The target is hypoxanthine phosphoribosyltransferase from an unclassified member of the Acidobacteriota.

Target sequence: MKLSRDVLRSESQIAERVRQLGKEITDAYAQQEISVLGVLKGAFIFLADLTRQIRLPMELGFVESVASRRSDSLTEIIFATALRFSSSFRIEGTHLLLVEDILDTGVTLAYLCEQIQLYQPRSLRVCSLLDKPHRRKVDFSPDFVGFQVPDRHVVGYGLDYQGKYRNLPFLTYVE

Starting binder sequence: MTEKDLRSARYLAIILYENRDLLSEEEIDEKIRQAYDFLKEKGGFEDKNLTFEQYFEMVKKFMREL

Predicted complex (target, then binder):
Amino acid sequence: MKLSRDVLRSESQIAERVRQLGKEITDAYAQQEISVLGVLKGAFIFLADLTRQIRLPMELGFVESVASRRSDSLTEIIFATALRFSSSFRIEGTHLLLVEDILDTGVTLAYLCEQIQLYQPRSLRVCSLLDKPHRRKVDFSPDFVGFQVPDRHVVGYGLDYQGKYRNLPFLTYVE
Amino acid sequence: MTEKDLRSARYLAIILYENRDLLSEEEIDEKIRQAYDFLKEKGGFEDKNLTFEQYFEMVKKFMREL
């Protein structure tokens, strides 16, 4: 297994798109306070860069997805407990933005959105760095998308293959 | 079960099915328990009399259909 020689998005293309997304999000929330909830681990770089481009007062929180017990990483699907972290992050009455690295089937994120709604945010929107809309299995669309990508395995900028390549400053494919 | 409650069970079934190679049978069953307890606590079920056994059976049924 090796990296494609065809870079999907360069470091500079990513930086420019993240800047544009930050402006789009800033404009969409019309000077309201925003609560940003990042889905770890894949989104950690995107989240860090994106939040610095959002020109609004902001709270930040995280959720993690489940990892295999055979994985080097201990991650849980947090459908029952994702929203029980510190009392300093509140969902009720907030304008919430959920940030994800890639959206394909949409099932996990749709389910998470349904759980979040039980906490009664004032609004809930979704931002995904990457979108594979041809992979969708539910009636679910993100509100903000970085890039649409083909049905190939993408790595870099936080996205991994078997725990590797997260630290690449660019996006490419695994072949 | 209502349509909303069925949708919840179906989403969870898809998630667990897609990750079945990463989870033991015991871990799958525990995730269903955790989801039920959370939804029950937060008033997320439209059918207020929905039991764990009913929810569990529905999730497992949807998983078998995948």
């Amino acid at each position: 297994m090796k990296l494609s020689r065809d870079v999907l998005r360069s470091e500079s293309q990513i930086a420019e798109r993240v800047r544009q997304l930050g402006k789009e999000i800033t404009d969409a929330y019309a000077q309201q306070e925003i609560s940003v909830l990042g889905v770890l681990k894949g989104a950690f770089i995107f989240l860090a860069d994106l939040t610095r481009q959002i020109r609004l007062p902001m709270e930040l929180g995280f959720v993690e997805s489940v990892a295999s017990r055979r994985s080097d990483s201990l991650t849980e699907i947090i459908f029952a407990t994702a929203l029980r972290f510190s009392s300093s992050f509140r969902i009720e009455g907030t304008h919430l933005l959920l940030v994800e690295d890639i959206l394909d089937t949409g099932v996990t994120l749709a389910y998470l959105c349904e759980q979040i709604q039980l906490y009664q945010p004032r609004s809930l929107r979704v931002c995904s760095l990457l979108d594979k809309p041809h992979r969708r299995k539910v009636d679910f669309s993100p509100d903000f998308v970085g890039f649409q990508v083909p049905d190939r395995h993408v790595v870099g900028y936080g996205l991994d293959y078997q725990g590797k390549y997260r630290n690449l400053p660019f996006l490419t494919y695994v072949e | 079960m209502t349509e909303k409650d069925l949708r919840s069970a179906r989403y969870l079934a898809i998630i667990l099915y897609e990750n079945r190679d990463l989870l033991s049978e015991e871990e799958i069953d525990e995730k269903i328990r955790q989801a039920y307890d959370f939804l029950k606590e937060k008033g997320g079920f439209e059918d207020k009399n929905l039991t764990f056994e009913q929810y569990f059976e529905m999730v497992k049924k949807f998983m078998r259909e995948l």

All structures and binding outcomes here are computed predictions, and none has been measured.

## Step 1: L22V

The binder's loop residue Leu22 grazes the target's Arg69. Mutating it to valine leaves predicted binding about the same. Val22 has no steady target contact, so the original touch seems to matter little. The starting design remains the current lead.

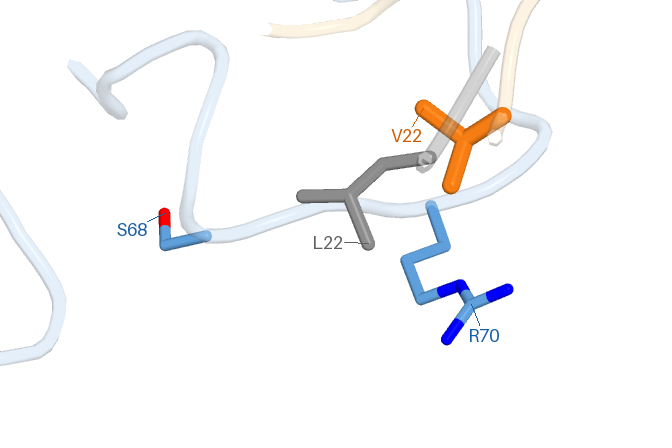
L22V near target Ser68 and Arg70, with the old side chain gray, the new one orange and target residues blue. These views use one predicted model apiece and draw its polar contacts as dashes; only those that persist from model to model count as bonds in the text.

## Step 2: Y11M, D21T, L23K, K42E

In the binder's first helix, Tyr11 lies against target Val107, Ala110, Tyr111, Glu114 and Val138. Loop residue Asp21 brushes Arg70, Leu23 has no steady partner, and Lys42 in the second helix rests on Leu118 and Tyr119.

Together, the mutations are predicted to destabilize the complex and are dropped. The binder cannot be placed reliably. Losing the broad aromatic ring at position 11 is one plausible cause.

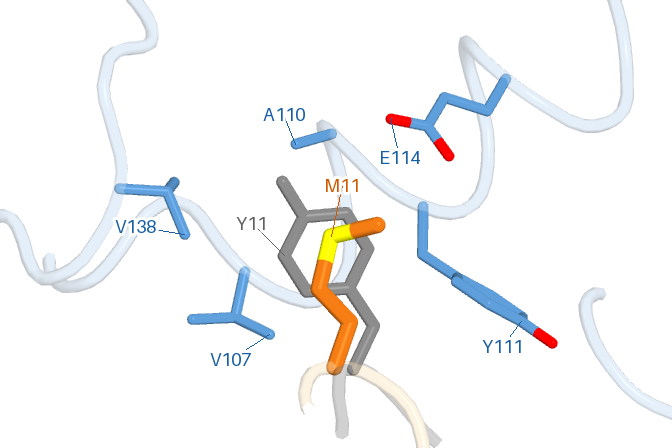
Y11M with target Val107, Ala110, Tyr111, Glu114 and Val138.

## Step 3: K31H

Lys31, in the binder's second helix, lightly touches target Val66 and Glu76. With histidine there, predicted binding is essentially unchanged. The new ring meets the target's Phe79, a reasonable pairing that brings no evident gain. Lysine stays.

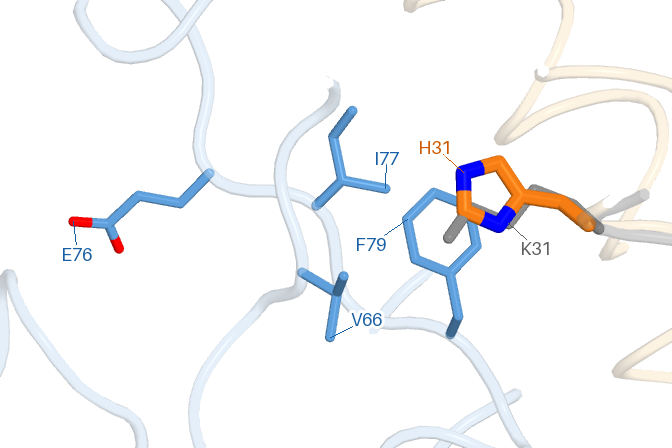
K31H with target Val66, Glu76, Ile77 and Phe79.

## Step 4: L22A

Alanine replaces the binder's Leu22, which skims target Arg69. Predicted binding holds level, and the current lead stands. Ala22 sits against Arg69 despite its size, suggesting that bulk is unnecessary here.

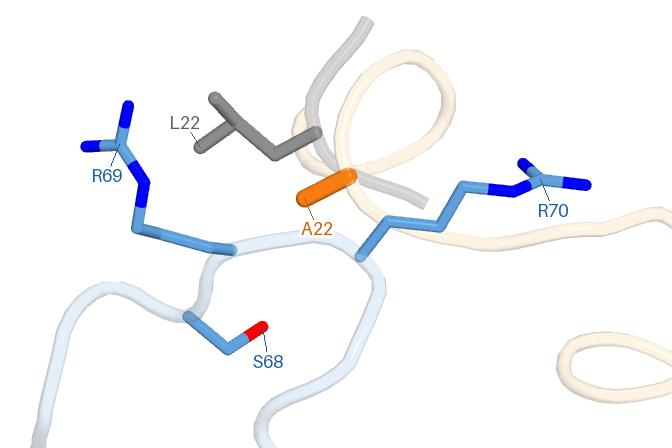
L22A with target Ser68, Arg69 and Arg70.

## Step 5: R7W, F38M, L39F, E41T

The binder's Arg7 forms a salt bridge with target Glu114. In the second helix, Phe38 contacts Ala80, Gln115 and Tyr119, Leu39 grazes Tyr111, Gln115 and Leu118, and Glu41 has no steady contact.

The set neither stabilizes nor destabilizes the predicted complex appreciably, and is not kept. The binder shifts: Trp7 only brushes Val138, Met38 meets Gln115 and Leu118, and Thr41 stays free. Phe39 presses against Tyr111, Glu114, Gln115 and Leu118, perhaps offsetting the lost salt bridge.

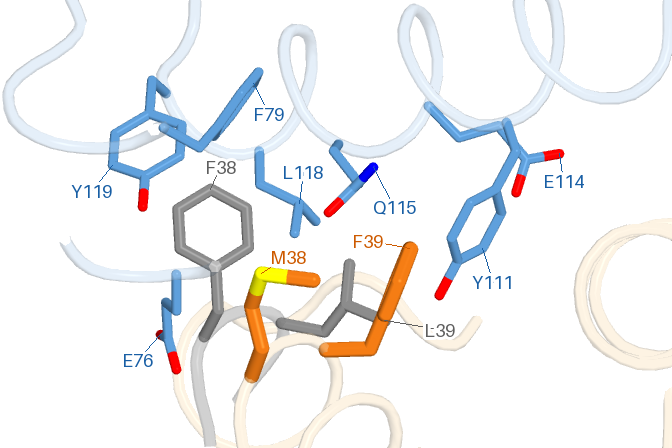
F38M and L39F with target residues including Tyr111, Gln115, Leu118 and Tyr119.

## Step 6: L12K

Leu12, in the binder's first helix, rests against target Tyr111. Predicted binding is weaker with lysine, so leucine stays. Lys12 hardly reaches Tyr111. A flexible, charged side chain probably covers the aromatic ring less well than a branched hydrocarbon.

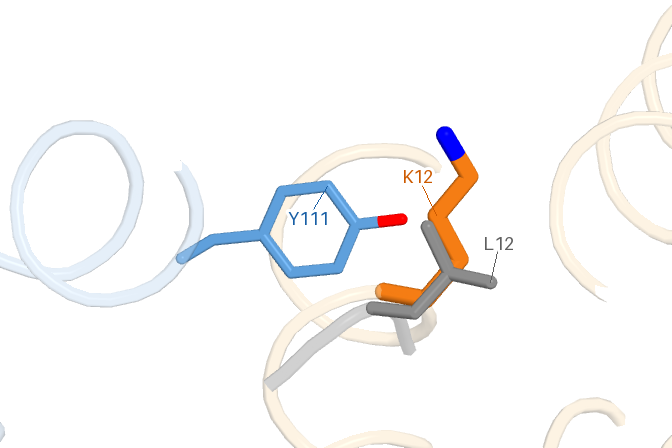
L12K beside target Tyr111.

## Step 7: L66A

The binder's last residue, Leu66, has no steady target contact. Trimming it to alanine makes no appreciable difference to predicted binding, and the mutation is set aside. Ala66 is also free of the target. Binder Leu22 and Leu23 now meet target Leu74, without apparent benefit.

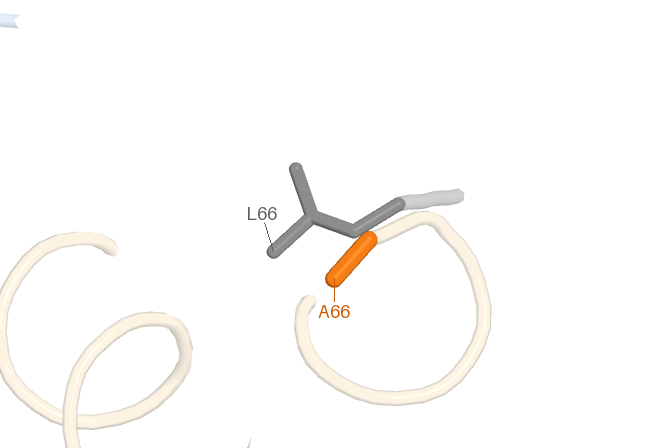
L66A, with no target residue close enough to draw.

## Step 8: L22Q

Glutamine puts a polar group in place of binder Leu22, at the edge of target Arg69. Predicted binding is much as before, and leucine is retained. Gln22 lies along Arg69. This loop position appears to tolerate small, branched and polar side chains alike.

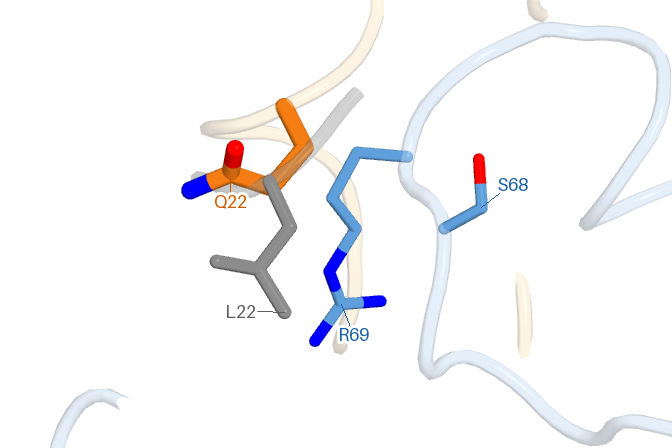
L22Q with target Ser68 and Arg69.

## Step 9: S8V, L12S, E18Q, Y55V

Binder Leu12 sits on target Tyr111, which Ser8 and the third helix's Tyr55 touch lightly. Glu18 forms a salt bridge with Lys137.

Predicted binding is far weaker, and the set is discarded. No dependable binding arrangement emerges. Stripping hydrophobic cover from Tyr111 would fit step 6, but the lost charge pair or altered binder packing could also contribute.

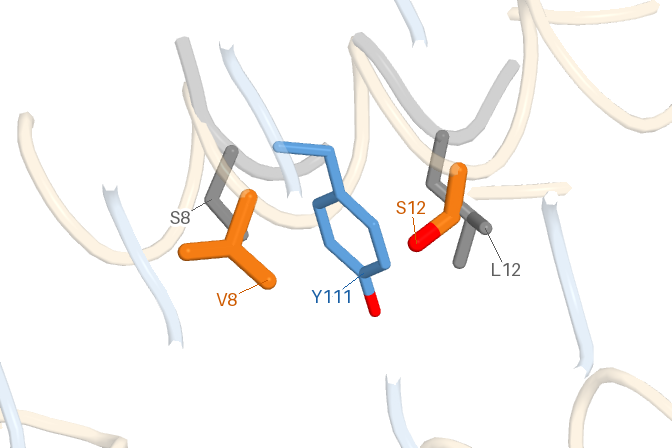
L12S and S8V beside target Tyr111.

## Step 10: E27A

Glu27, in the binder's second helix, makes no lasting target contact. Alanine leaves the predicted stability of the complex about where it was. It finds no partner either, and the starting design is still the current lead.

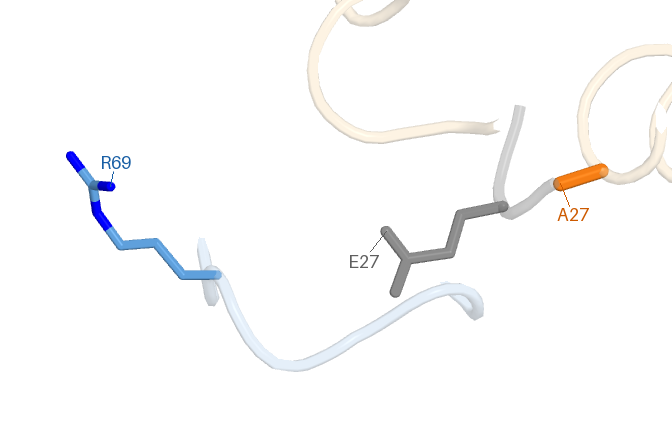
E27A near target Arg69.

## Step 11: L39K

Lysine replaces Leu39 in the binder's second helix, where leucine skims target Tyr111, Gln115 and Leu118. The mutation is predicted to stabilize the complex, and this design becomes the current lead.

Lys39 only grazes Glu114 and Leu118, but the binder shifts and its Ser8 gains a hydrogen bond to Glu114. That bond, or a positive charge near the acidic side chain, may explain the gain. More packing at position 39 is apparently not required.

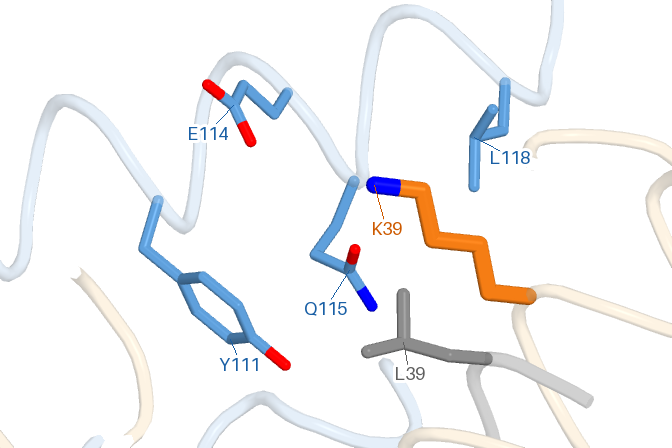
L39K with target Tyr111, Glu114, Gln115 and Leu118.

## Step 12: R7Q, I15W, L16M, K42Y

In the current lead, Arg7 pairs with target Glu114, Ile15 fits against Thr108 and Tyr111, and Lys42 lies on Leu118 and Tyr119. Leu16 has no steady partner.

The combination is predicted to destabilize the complex severely and is dropped. The binder's position becomes uncertain. Tryptophan may be too large for the site Ile15 fills, though its effect cannot be separated from the others.

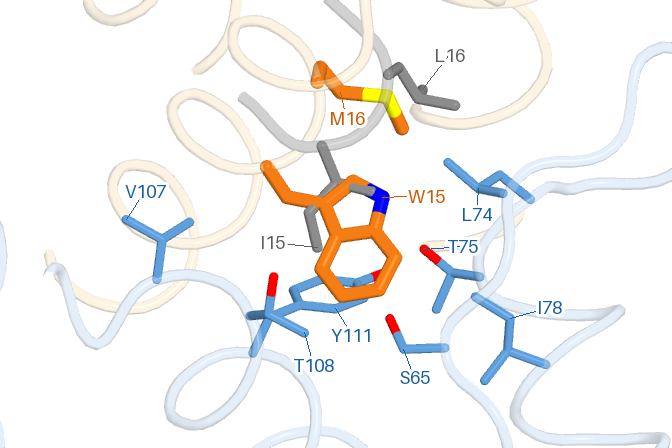
I15W and L16M with target residues including Ile78, Val107, Thr108 and Tyr111.

## Step 13: I15F, D21E, F38W, K42F

Binder Ile15 contacts target Thr108 and Tyr111, while Asp21 is now free. Phe38 lies against Gln115, Leu118 and Tyr119, and Lys42 shares Leu118 and Tyr119.

Much weaker predicted binding follows, with no trustworthy placement of the binder, so the current lead stands. As in step 12, positions 15 and 42 both become aromatic. Crowding at either, or from Trp38, could keep the helices from seating.

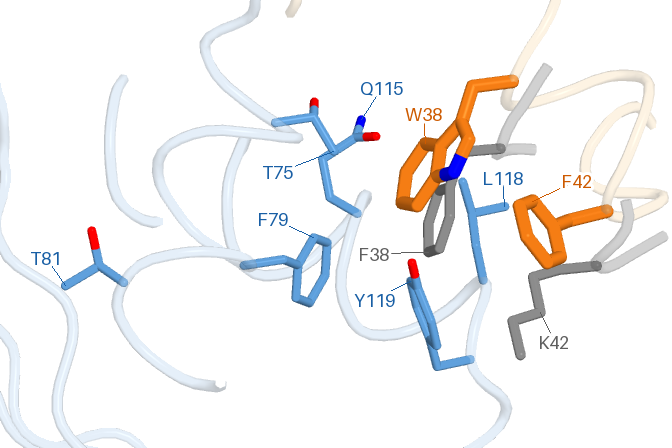
F38W and K42F with target residues including Phe79, Gln115, Leu118 and Tyr119.

## Step 14: L22V, E27K, K31H, K42M

Binder Leu22 now brushes target Ala67, and Lys31 brushes Ile78. Glu27 has no steady contact, and Lys42 rests on Leu118 and Tyr119.

Predicted binding is stronger, and all four mutations join L39K in the current lead. The binder shifts, bringing Val22 against Arg70 and His31 against Thr75, while Lys27 stays free. Met42 keeps lysine's partners, and its uncharged, flexible chain may suit their hydrophobic surfaces better. L22V and K31H each made little difference in the starting design, but no single mutation can be credited here.

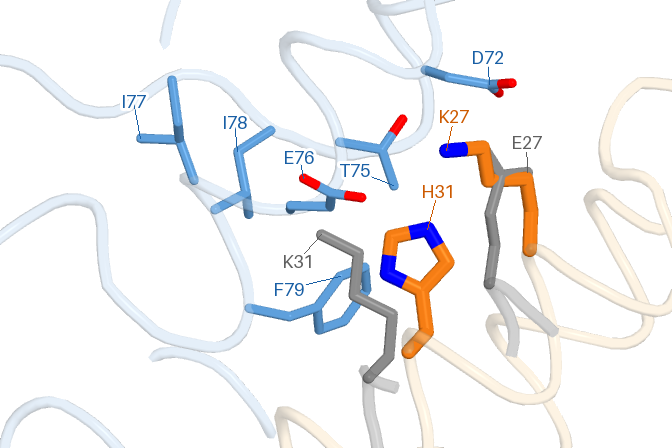
K31H and E27K with target residues including Asp72, Thr75, Ile78 and Phe79.

## Step 15: A9M

Ala9, in the binder's first helix, has no steady target contact. Methionine is predicted to stabilize the complex and is carried into the current lead. Met9 has no steady partner either, so target contacts do not explain the gain. An effect on the binder's own packing is possible.

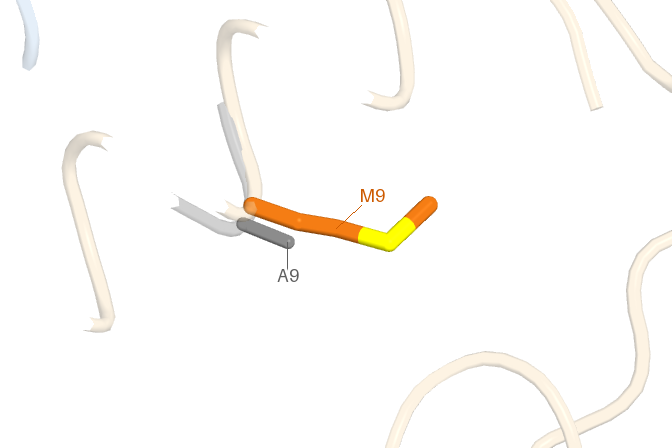
A9M, with no target residue close enough to draw.

## Step 16: Y11R, N19Y, Q34E, F38R

Binder Tyr11 spans target Val107, Ala110, Tyr111, Glu114 and Val138. Asn19 meets Leu74, Gln34 meets Phe79, and Phe38 lies against Gln115 and Tyr119.

With these mutations predicted binding is far weaker, and they are discarded. The binder has no reliable modelled position. Placing charges on largely hydrophobic surfaces is a likely cause, although each mutation's share is unknown.

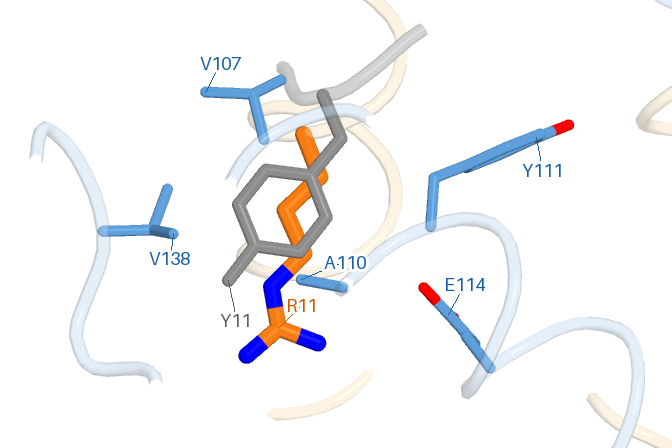
Y11R with target Val107, Ala110, Tyr111, Glu114 and Val138.

## What the predictions favor

The best design is the lead from step 15, carrying A9M, L22V, E27K, K31H, L39K and K42M. Its predicted binding is far stronger than the starting design's, and its interface is modelled with confidence.

Final binder sequence: MTEKDLRSMRYLAIILYENRDVLSEEKIDEHIRQAYDFKKEMGGFEDKNLTFEQYFEMVKKFMREL

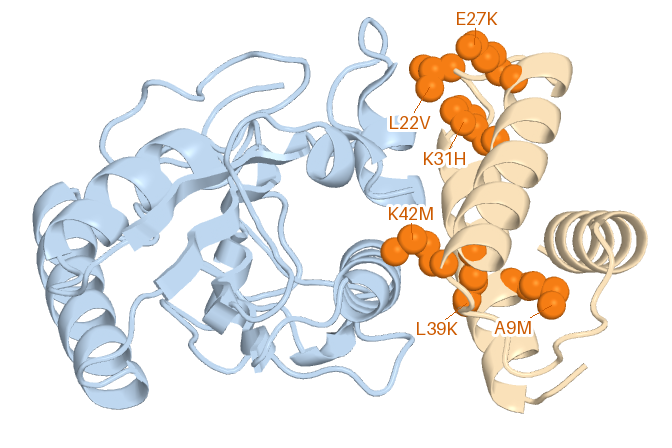
The final complex, with the target pale blue, the binder pale orange and the mutated side chains as orange spheres.

The predictions favor hydrophobic cover for the target helix bearing Val107 and Tyr111. The binder's first helix supplies it through aromatic Tyr11 and aliphatic Leu12, Ile14 and Ile15, with Leu12 and Ile15 also reaching target Ile78. In the second helix, Phe38 and flexible Met42 cover the surface formed by target Gln115, Leu118 and Tyr119. Binder Asn19, His31, Gln34 and Ala35 meet the neighboring helix at Leu74, Thr75 and Phe79.

Around these patches, the predictions favor complementary polar groups. Target Glu114 takes a salt bridge from Arg7 and a hydrogen bond from Ser8, and binder Glu41 pairs with target Arg84. Lysine is preferred to leucine at binder position 39, as is methionine to alanine at 9, while positions 22, 27 and 66 appear tolerant.

The clearest thing to avoid is lysine in place of Leu12. Replacing Tyr11, putting aromatics at 15 and 42, or charging position 38 also accompanies weaker predicted binding, though only in combination with other mutations.